A nanobody against a bacterial two-component regulator

A surface that mixes arginines, aromatic rings and small aliphatic groups asks a binder to satisfy polar atoms and cover nonpolar ones within the same small area. The site considered here, formed by helices and loops of a bacterial two-component transcriptional regulator, poses this problem to a nanobody. Every structure and every effect on binding described below is a computed prediction, not a measurement.

Target sequence: MLARRANPDSVQTKLSVGDLELDLLTRKVQRAGQDIDLQPREFRLLEYLMKHSGQVVTRTMLLENVWEYHFDPQTNVIDVHISRLRSKIDKNFEEPLLHTIRGAGYSLRAAD

Starting nanobody: EVQLVESGGGLVQAGGSLRLSCVASGITISDDVLAWYRQPPGNERDWVATIVEDSTSYADSVKGRFTVSRDNAKNTLYLQMNSLEPEDTATYYCWDNDMMIWGQGTLVTVSS

Computed backbone of the complex, before any changes:
Amino acid sequence: MLARRANPDSVQTKLSVGDLELDLLTRKVQRAGQDIDLQPREFRLLEYLMKHSGQVVTRTMLLENVWEYHFDPQTNVIDVHISRLRSKIDKNFEEPLLHTIRGAGYSLRAAD
Amino acid sequence: EVQLVESGGGLVQAGGSLRLSCVASGITISDDVLAWYRQPPGNERDWVATIVEDSTSYADSVKGRFTVSRDNAKNTLYLQMNSLEPEDTATYYCWDNDMMIWGQGTLVTVSS
Repeated sequence: MLARRANPDSVQTKLSVGDLELDLLTRKVQRAGQDIDLQPREFRLLEYLMKHSGQVVTRTMLLENVWEYHFDPQTNVIDVHISRLRSKIDKNFEEPLLHTIRGAGYSLRAAD
Repeated sequence: EVQLVESGGGLVQAGGSLRLSCVASGITISDDVLAWYRQPPGNERDWVATIVEDSTSYADSVKGRFTVSRDNAKNTLYLQMNSLEPEDTATYYCWDNDMMIWGQGTLVTVSS
């Protein structure tokens, strides 16, 4: 039974959206094969967005699930972190993946 | 080694003032979202104040009495506490939102 090391572990531990790859075990992130260095909060934000790829993620969802806040602290913490994440994963790449859905929230997705 | 170290706590009479400091080492905090929290004896940790770039926000209970600021050259976050009340008695914690790390805390006791 030499095939026991085949695929299953490596596939279950990774997220991908387009050419963006996130490894849950090593916590490494690559866009188009280039390493992306994220702070802990940025990684948690990206992971959540990738797990909801193609969905609209609201500000309330982010506060509750990424920051684990039960009230708005009257600051722009989400906007600041979205901007920083966008600058790291989209700014220098041809296809933007992180989209603002005006009046609703954010979505991480590749083009149709 | 990354750490936040609070200082400046102590015993003060009601109506008095204290200035807390949080010195960061192993990281630069100049661009981070930073906050102060406090944990009254036997209670949960409560949000006190946040600083994001040039913007500050405060819990209603401290608004007008407390001022958060930072000195990027000294890699230090401050909390100026004026008109202290016995209800301000708590352990005060520095929080770096981006790195998701807490300081060890500094005890403030306000006596009547």

Residues are numbered sequentially along each chain, not by an antibody scheme. At the start, the nanobody's CDR3 lies against target Pro40, Arg41 and their neighbours. CDR1 and CDR2 meet the helix bearing target Val77, Val80 and His81, while framework Trp47 rests on target Pro73.

The first variant changes binder asparagine 97 to tryptophan. In CDR3, Asn97 hydrogen bonds to target Trp67 and Tyr69 and has a backbone hydrogen bond to Arg41. The variant ranks worse than the start. It cannot be placed reliably on the target, but an indole is plausibly too bulky for this polar niche.

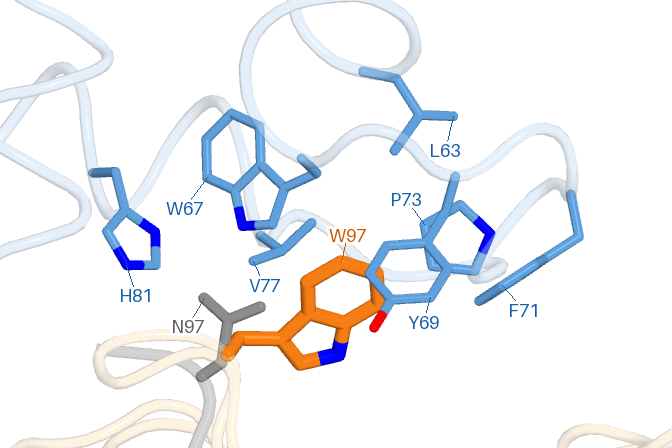
Asparagine 97 to tryptophan is shown near target Trp67, Tyr69 and His81, with the old side chain gray, the new one orange and target residues blue. Dashes in these pictures mark polar contacts in a single prediction; a bond that most other predictions lack is treated as absent in the text.

Two binder mutations come together next, aspartate 31 to leucine in CDR1 and aspartate 98 to glutamine in CDR3. Asp31 makes a backbone hydrogen bond to target Arg84. Asp98 forms a salt bridge with that arginine, hydrogen bonds to target His81 and pairs backbones with Arg41. The result is a poorer predicted binder with no dependable pose. Losing acidic groups near Arg84 may matter, though neither mutation can be blamed alone.

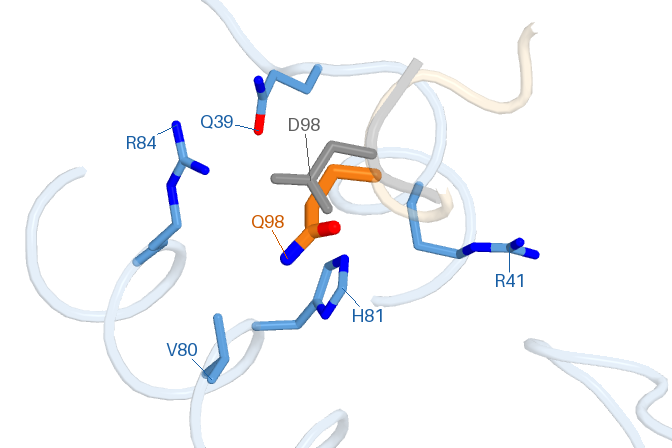
Aspartate 98 to glutamine is shown with target Arg41, His81 and Arg84.

Another CDR3 variant changes tryptophan 95 to histidine and methionine 100 to tryptophan. Trp95 only grazes target Arg41 and Tyr69, whereas Met100 lies against Pro40, Arg41 and Arg44. The pair is expected to reduce affinity greatly, and the binding geometry becomes uncertain. A rigid ring may fit poorly where methionine can flex, or Trp95 may be needed to support the loop.

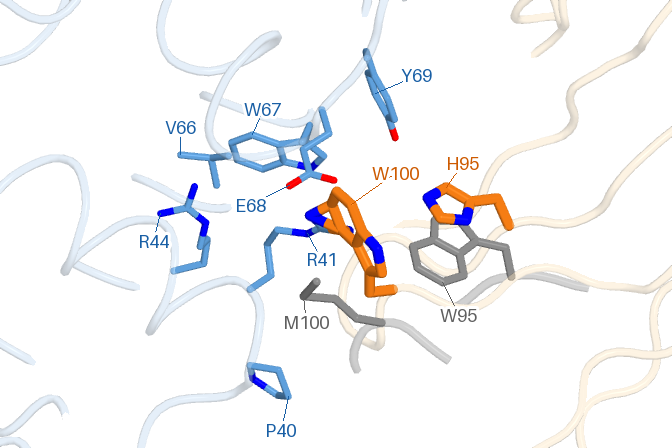
Tryptophan 95 to histidine and methionine 100 to tryptophan appear with target Pro40, Arg41, Arg44 and Tyr69.

Changing binder aspartate 98 to alanine removes the carboxylate that meets target His81 and Arg84. This mutation is predicted to be harmful. No trustworthy pose emerges, but the likely cost is that a methyl group cannot replace those polar interactions.

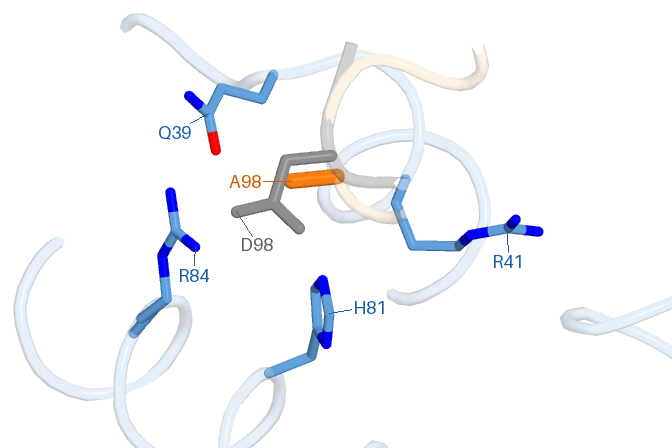
Aspartate 98 to alanine is drawn beside target Gln39, His81 and Arg84.

In CDR1, valine 33 to isoleucine adds a carbon to a side chain nestled against target Val77 and His81. The variant ranks worse. Its contacts cannot be assigned, although a penalty for so conservative a change suggests there is little spare room against the helix.

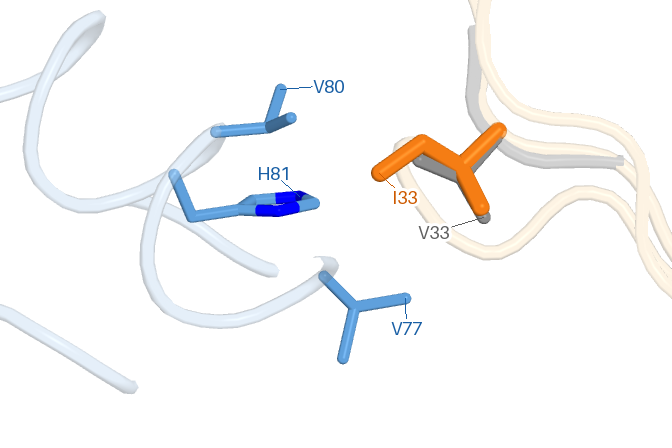
Valine 33 to isoleucine is shown with target Val77, Val80 and His81.

Binder aspartate 98 to leucine puts a hydrocarbon of similar shape in place of the partner of target His81 and Arg84. It is expected to reduce affinity, so the start remains the running best. The pose is again unresolved, and shape without polarity appears insufficient here.

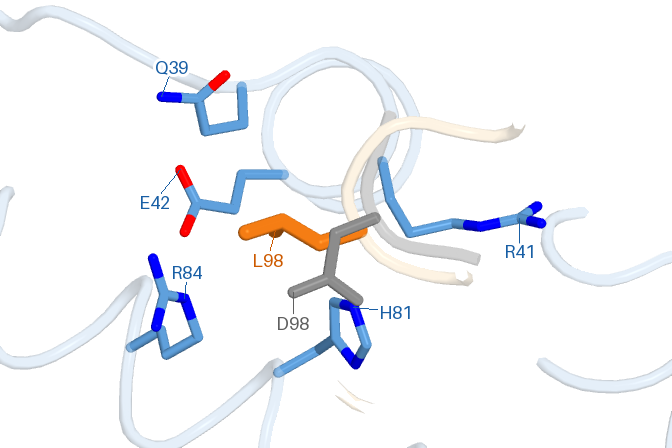
Aspartate 98 to leucine appears among target Arg41, Glu42, His81 and Arg84.

In CDR2, serine 57 to tyrosine enlarges a residue that only brushes target Pro73 and Gln74. This variant is a better predicted binder and becomes the running best. Tyr57 rests against target Thr75, and its longer reach to this loop may account for the gain in this background.

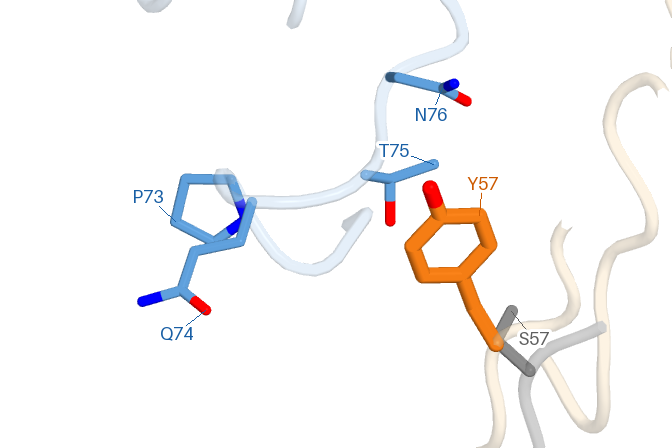
Serine 57 to tyrosine is shown by the target loop from Pro73 to Asn76.

With Tyr57 retained, the next variant changes binder aspartate 32 to asparagine and asparagine 97 to aspartate. Asp32, in CDR1, scarcely reaches target Gln39, while Asn97 now hydrogen bonds to target Arg41 and Trp67. The pair is expected to enhance affinity greatly, and both mutations are carried forward. Asp97 forms a salt bridge with Arg41 and hydrogen bonds to Trp67 and His81, whereas Asn32 stays peripheral. The new ion pair is the likeliest cause, although the two mutations are not separated. Meanwhile, binder Asp98 loses its hydrogen bond to His81 and lies near the like charge of target Glu42.

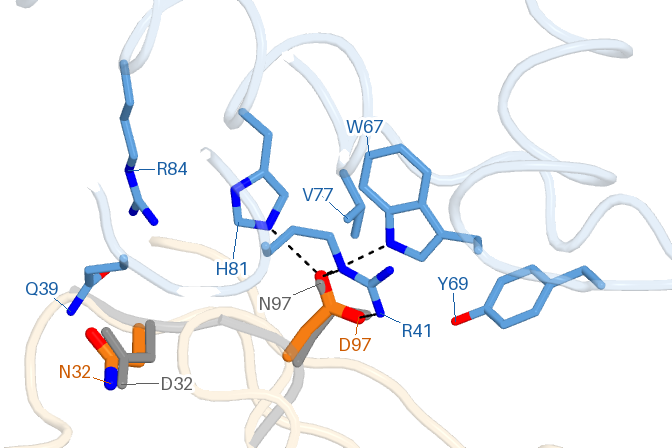
Aspartate 32 to asparagine and asparagine 97 to aspartate are drawn with target Gln39, Arg41, Trp67 and His81.

Returning binder tyrosine 57 to serine removes a side chain that now touches target Thr75 and hydrogen bonds to Asn76. The reversal is predicted to be harmless but no improvement, so Tyr57 stays. Ser57 contacts target Gln74, and binder Trp47 loses its contact with Pro73. Perhaps the tyrosine matters less once CDR3 is better anchored.

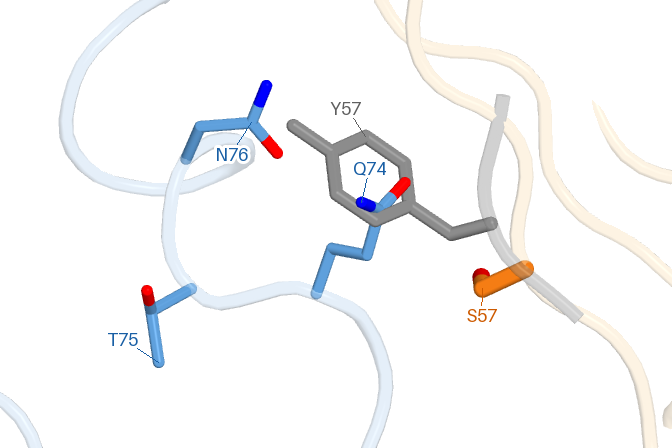
Tyrosine 57 to serine is shown with target Gln74, Thr75 and Asn76.

Binder aspartate 98 to asparagine neutralizes a residue that lies on target His81 and pairs with Arg84, close to Glu42. The mutation is predicted to be helpful and joins the running best. Asn98 keeps the His81 contact and the backbone pairing with Arg41, and gains a hydrogen bond to target Gln39. The salt bridge disappears, as does the bond from binder Asp31 to Arg84. With an acid already at position 97, the amide probably relieves repulsion while preserving the polarity that alanine and leucine lack.

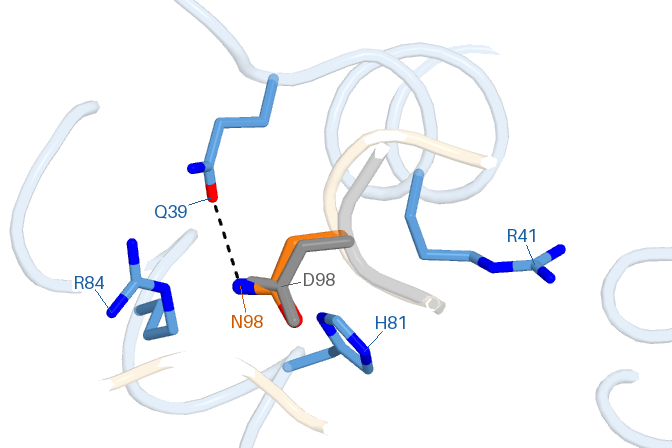
Aspartate 98 to asparagine appears with target Gln39, Arg41, His81 and Arg84.

On this new background, binder aspartate 97 to alanine trims away the group that engages target Arg41, Trp67 and His81. The variant ranks far worse and has no well-defined pose. This single change supports the inference that the carboxylate anchors the interface.

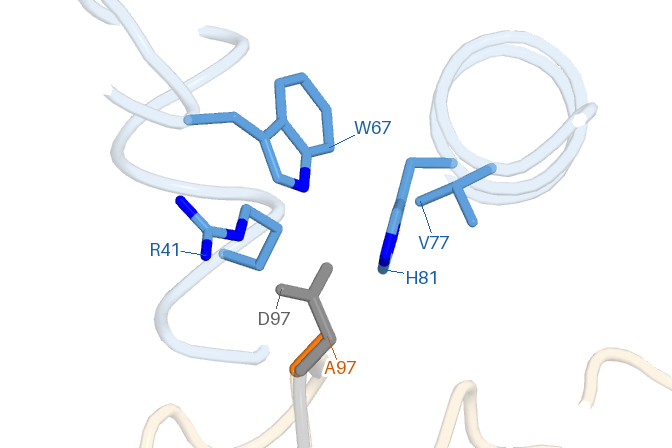
Aspartate 97 to alanine is laid onto the earlier design's pose beside target Arg41, Trp67 and His81.

Binder valine 52 to isoleucine is then combined with aspartate 97 to isoleucine. Val52, in CDR2, touches target Val80, and Asp97 holds the salt bridge to Arg41. This is a much poorer predicted binder, with no reliable placement. Loss of the carboxylate could explain the result alone, so the effect of Ile52 remains unknown.

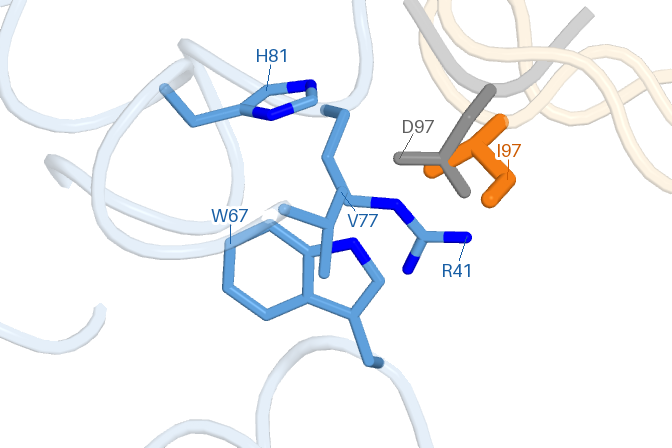
Aspartate 97 to isoleucine is shown with target Arg41, Trp67, Val77 and His81.

Binder tyrosine 57 to asparagine shortens a side chain that covers target Gln74 and Thr75 and hydrogen bonds to Asn76. Predicted affinity is essentially unchanged, and the running best keeps its tyrosine. Asn57 only skims target Pro73, binder Val52 gains contact with Asn76, and binder Asn98 loses its packing against Gln39. This part of the interface seems tolerant.

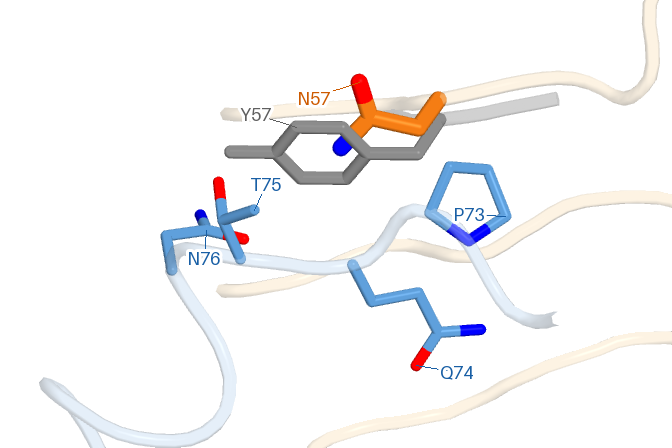
Tyrosine 57 to asparagine is drawn with target Pro73, Gln74, Thr75 and Asn76.

Binder aspartate 97 to threonine offers a hydroxyl in place of the carboxylate held by target Arg41, Trp67 and His81. The mutation is predicted to be very harmful. Its contacts are uncertain, but a neutral, beta-branched side chain probably cannot span these partners.

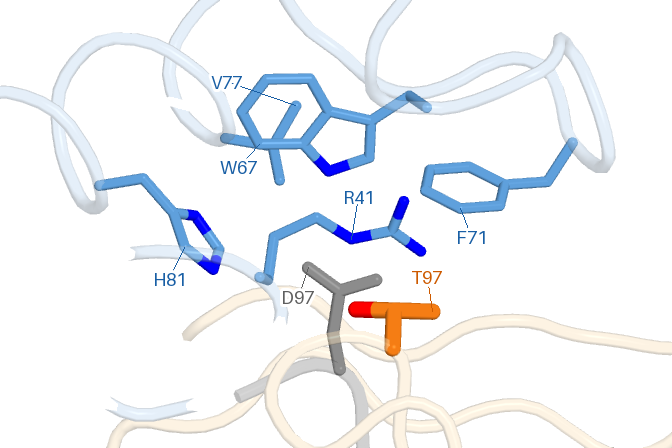
Aspartate 97 to threonine appears near target Arg41, Trp67 and His81.

A further variant changes binder aspartate 97 to tryptophan and asparagine 98 to arginine, replacing residues that together bond to target Gln39, Arg41, Trp67 and His81. It ranks far worse, and no credible pose is found. Lost bonds, added bulk and a positive charge facing target arginines could all contribute.

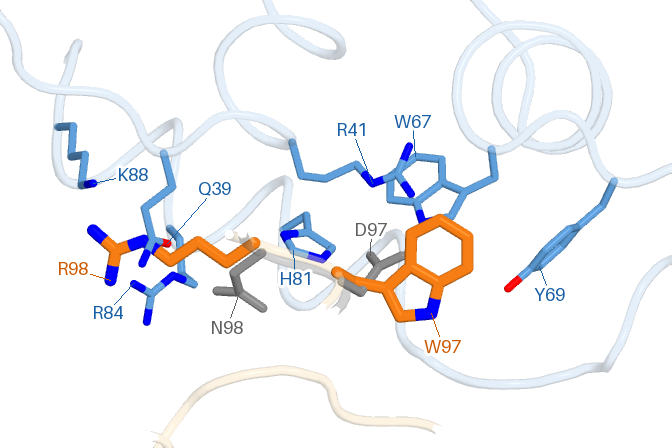
Aspartate 97 to tryptophan and asparagine 98 to arginine are laid onto the earlier design's pose near target Arg41, Trp67, His81 and Arg84.

Binder aspartate 97 to glutamate keeps the charge that meets target Arg41, Trp67 and His81 but extends it by a methylene. The change is expected to reduce affinity, though less than alanine or threonine does, and it is not kept. Glu97 retains the salt bridge and the bond to Trp67, but bonds to target Tyr69 instead of His81. Binder Asn98 takes up a hydrogen bond to His81, and Val52 touches target Asn76. Charge seems to preserve the pose, while the shorter acid fits it better.

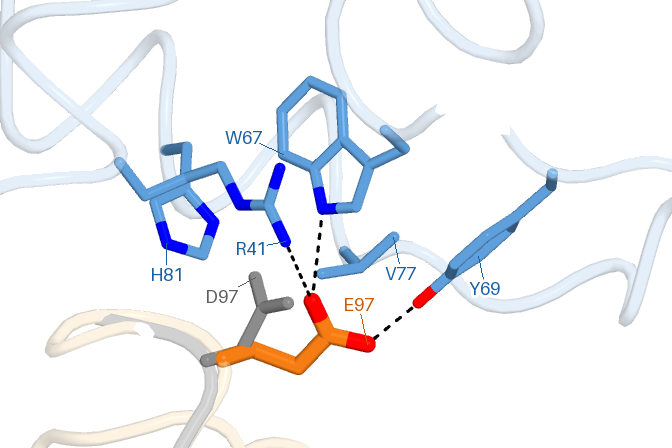
Aspartate 97 to glutamate is shown with target Arg41, Trp67, Tyr69 and His81.

The best design overall carries aspartate 32 to asparagine, serine 57 to tyrosine, asparagine 97 to aspartate and aspartate 98 to asparagine. It ranks far better than the start, and its interface is predicted with confidence.

Final nanobody: EVQLVESGGGLVQAGGSLRLSCVASGITISDNVLAWYRQPPGNERDWVATIVEDSTYYADSVKGRFTVSRDNAKNTLYLQMNSLEPEDTATYYCWDDNMMIWGQGTLVTVSS

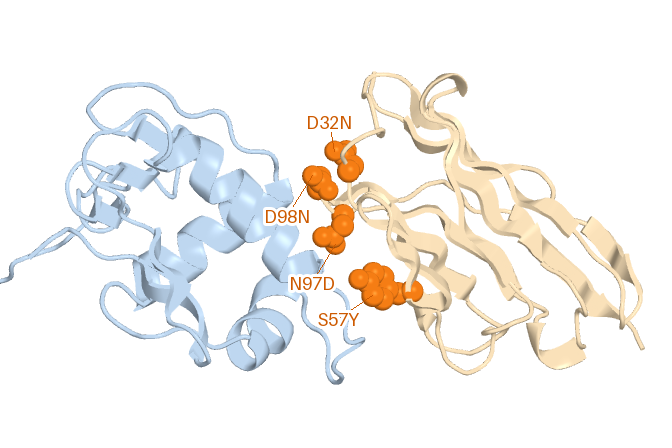
The whole final complex is shown with the target pale blue, the binder pale orange and the side chains that differ from the start as orange spheres.

Against this target, the predictions favor above all a short acid at binder position 97, placed among target Arg41, Trp67 and His81. Beside that acid, position 98 does best as a small neutral amide that bonds to target Gln39 while its backbone pairs with Arg41. Nonpolar contacts from binder Val33, Trp47, Val52, Met99 and Met100 surround this polar centre, and framework Tyr37 bonds to target Tyr69, though most of these are not tested singly. Once the centre is established, position 57 accepts tyrosine, serine or asparagine.

The predictions argue against nonpolar, bulky or beta-branched residues at position 97, and less strongly against a longer acid. On evidence from the starting design, they also disfavor hydrocarbon side chains at 98, enlarging Val33, and exchanging Trp95 and Met100 together for histidine and tryptophan.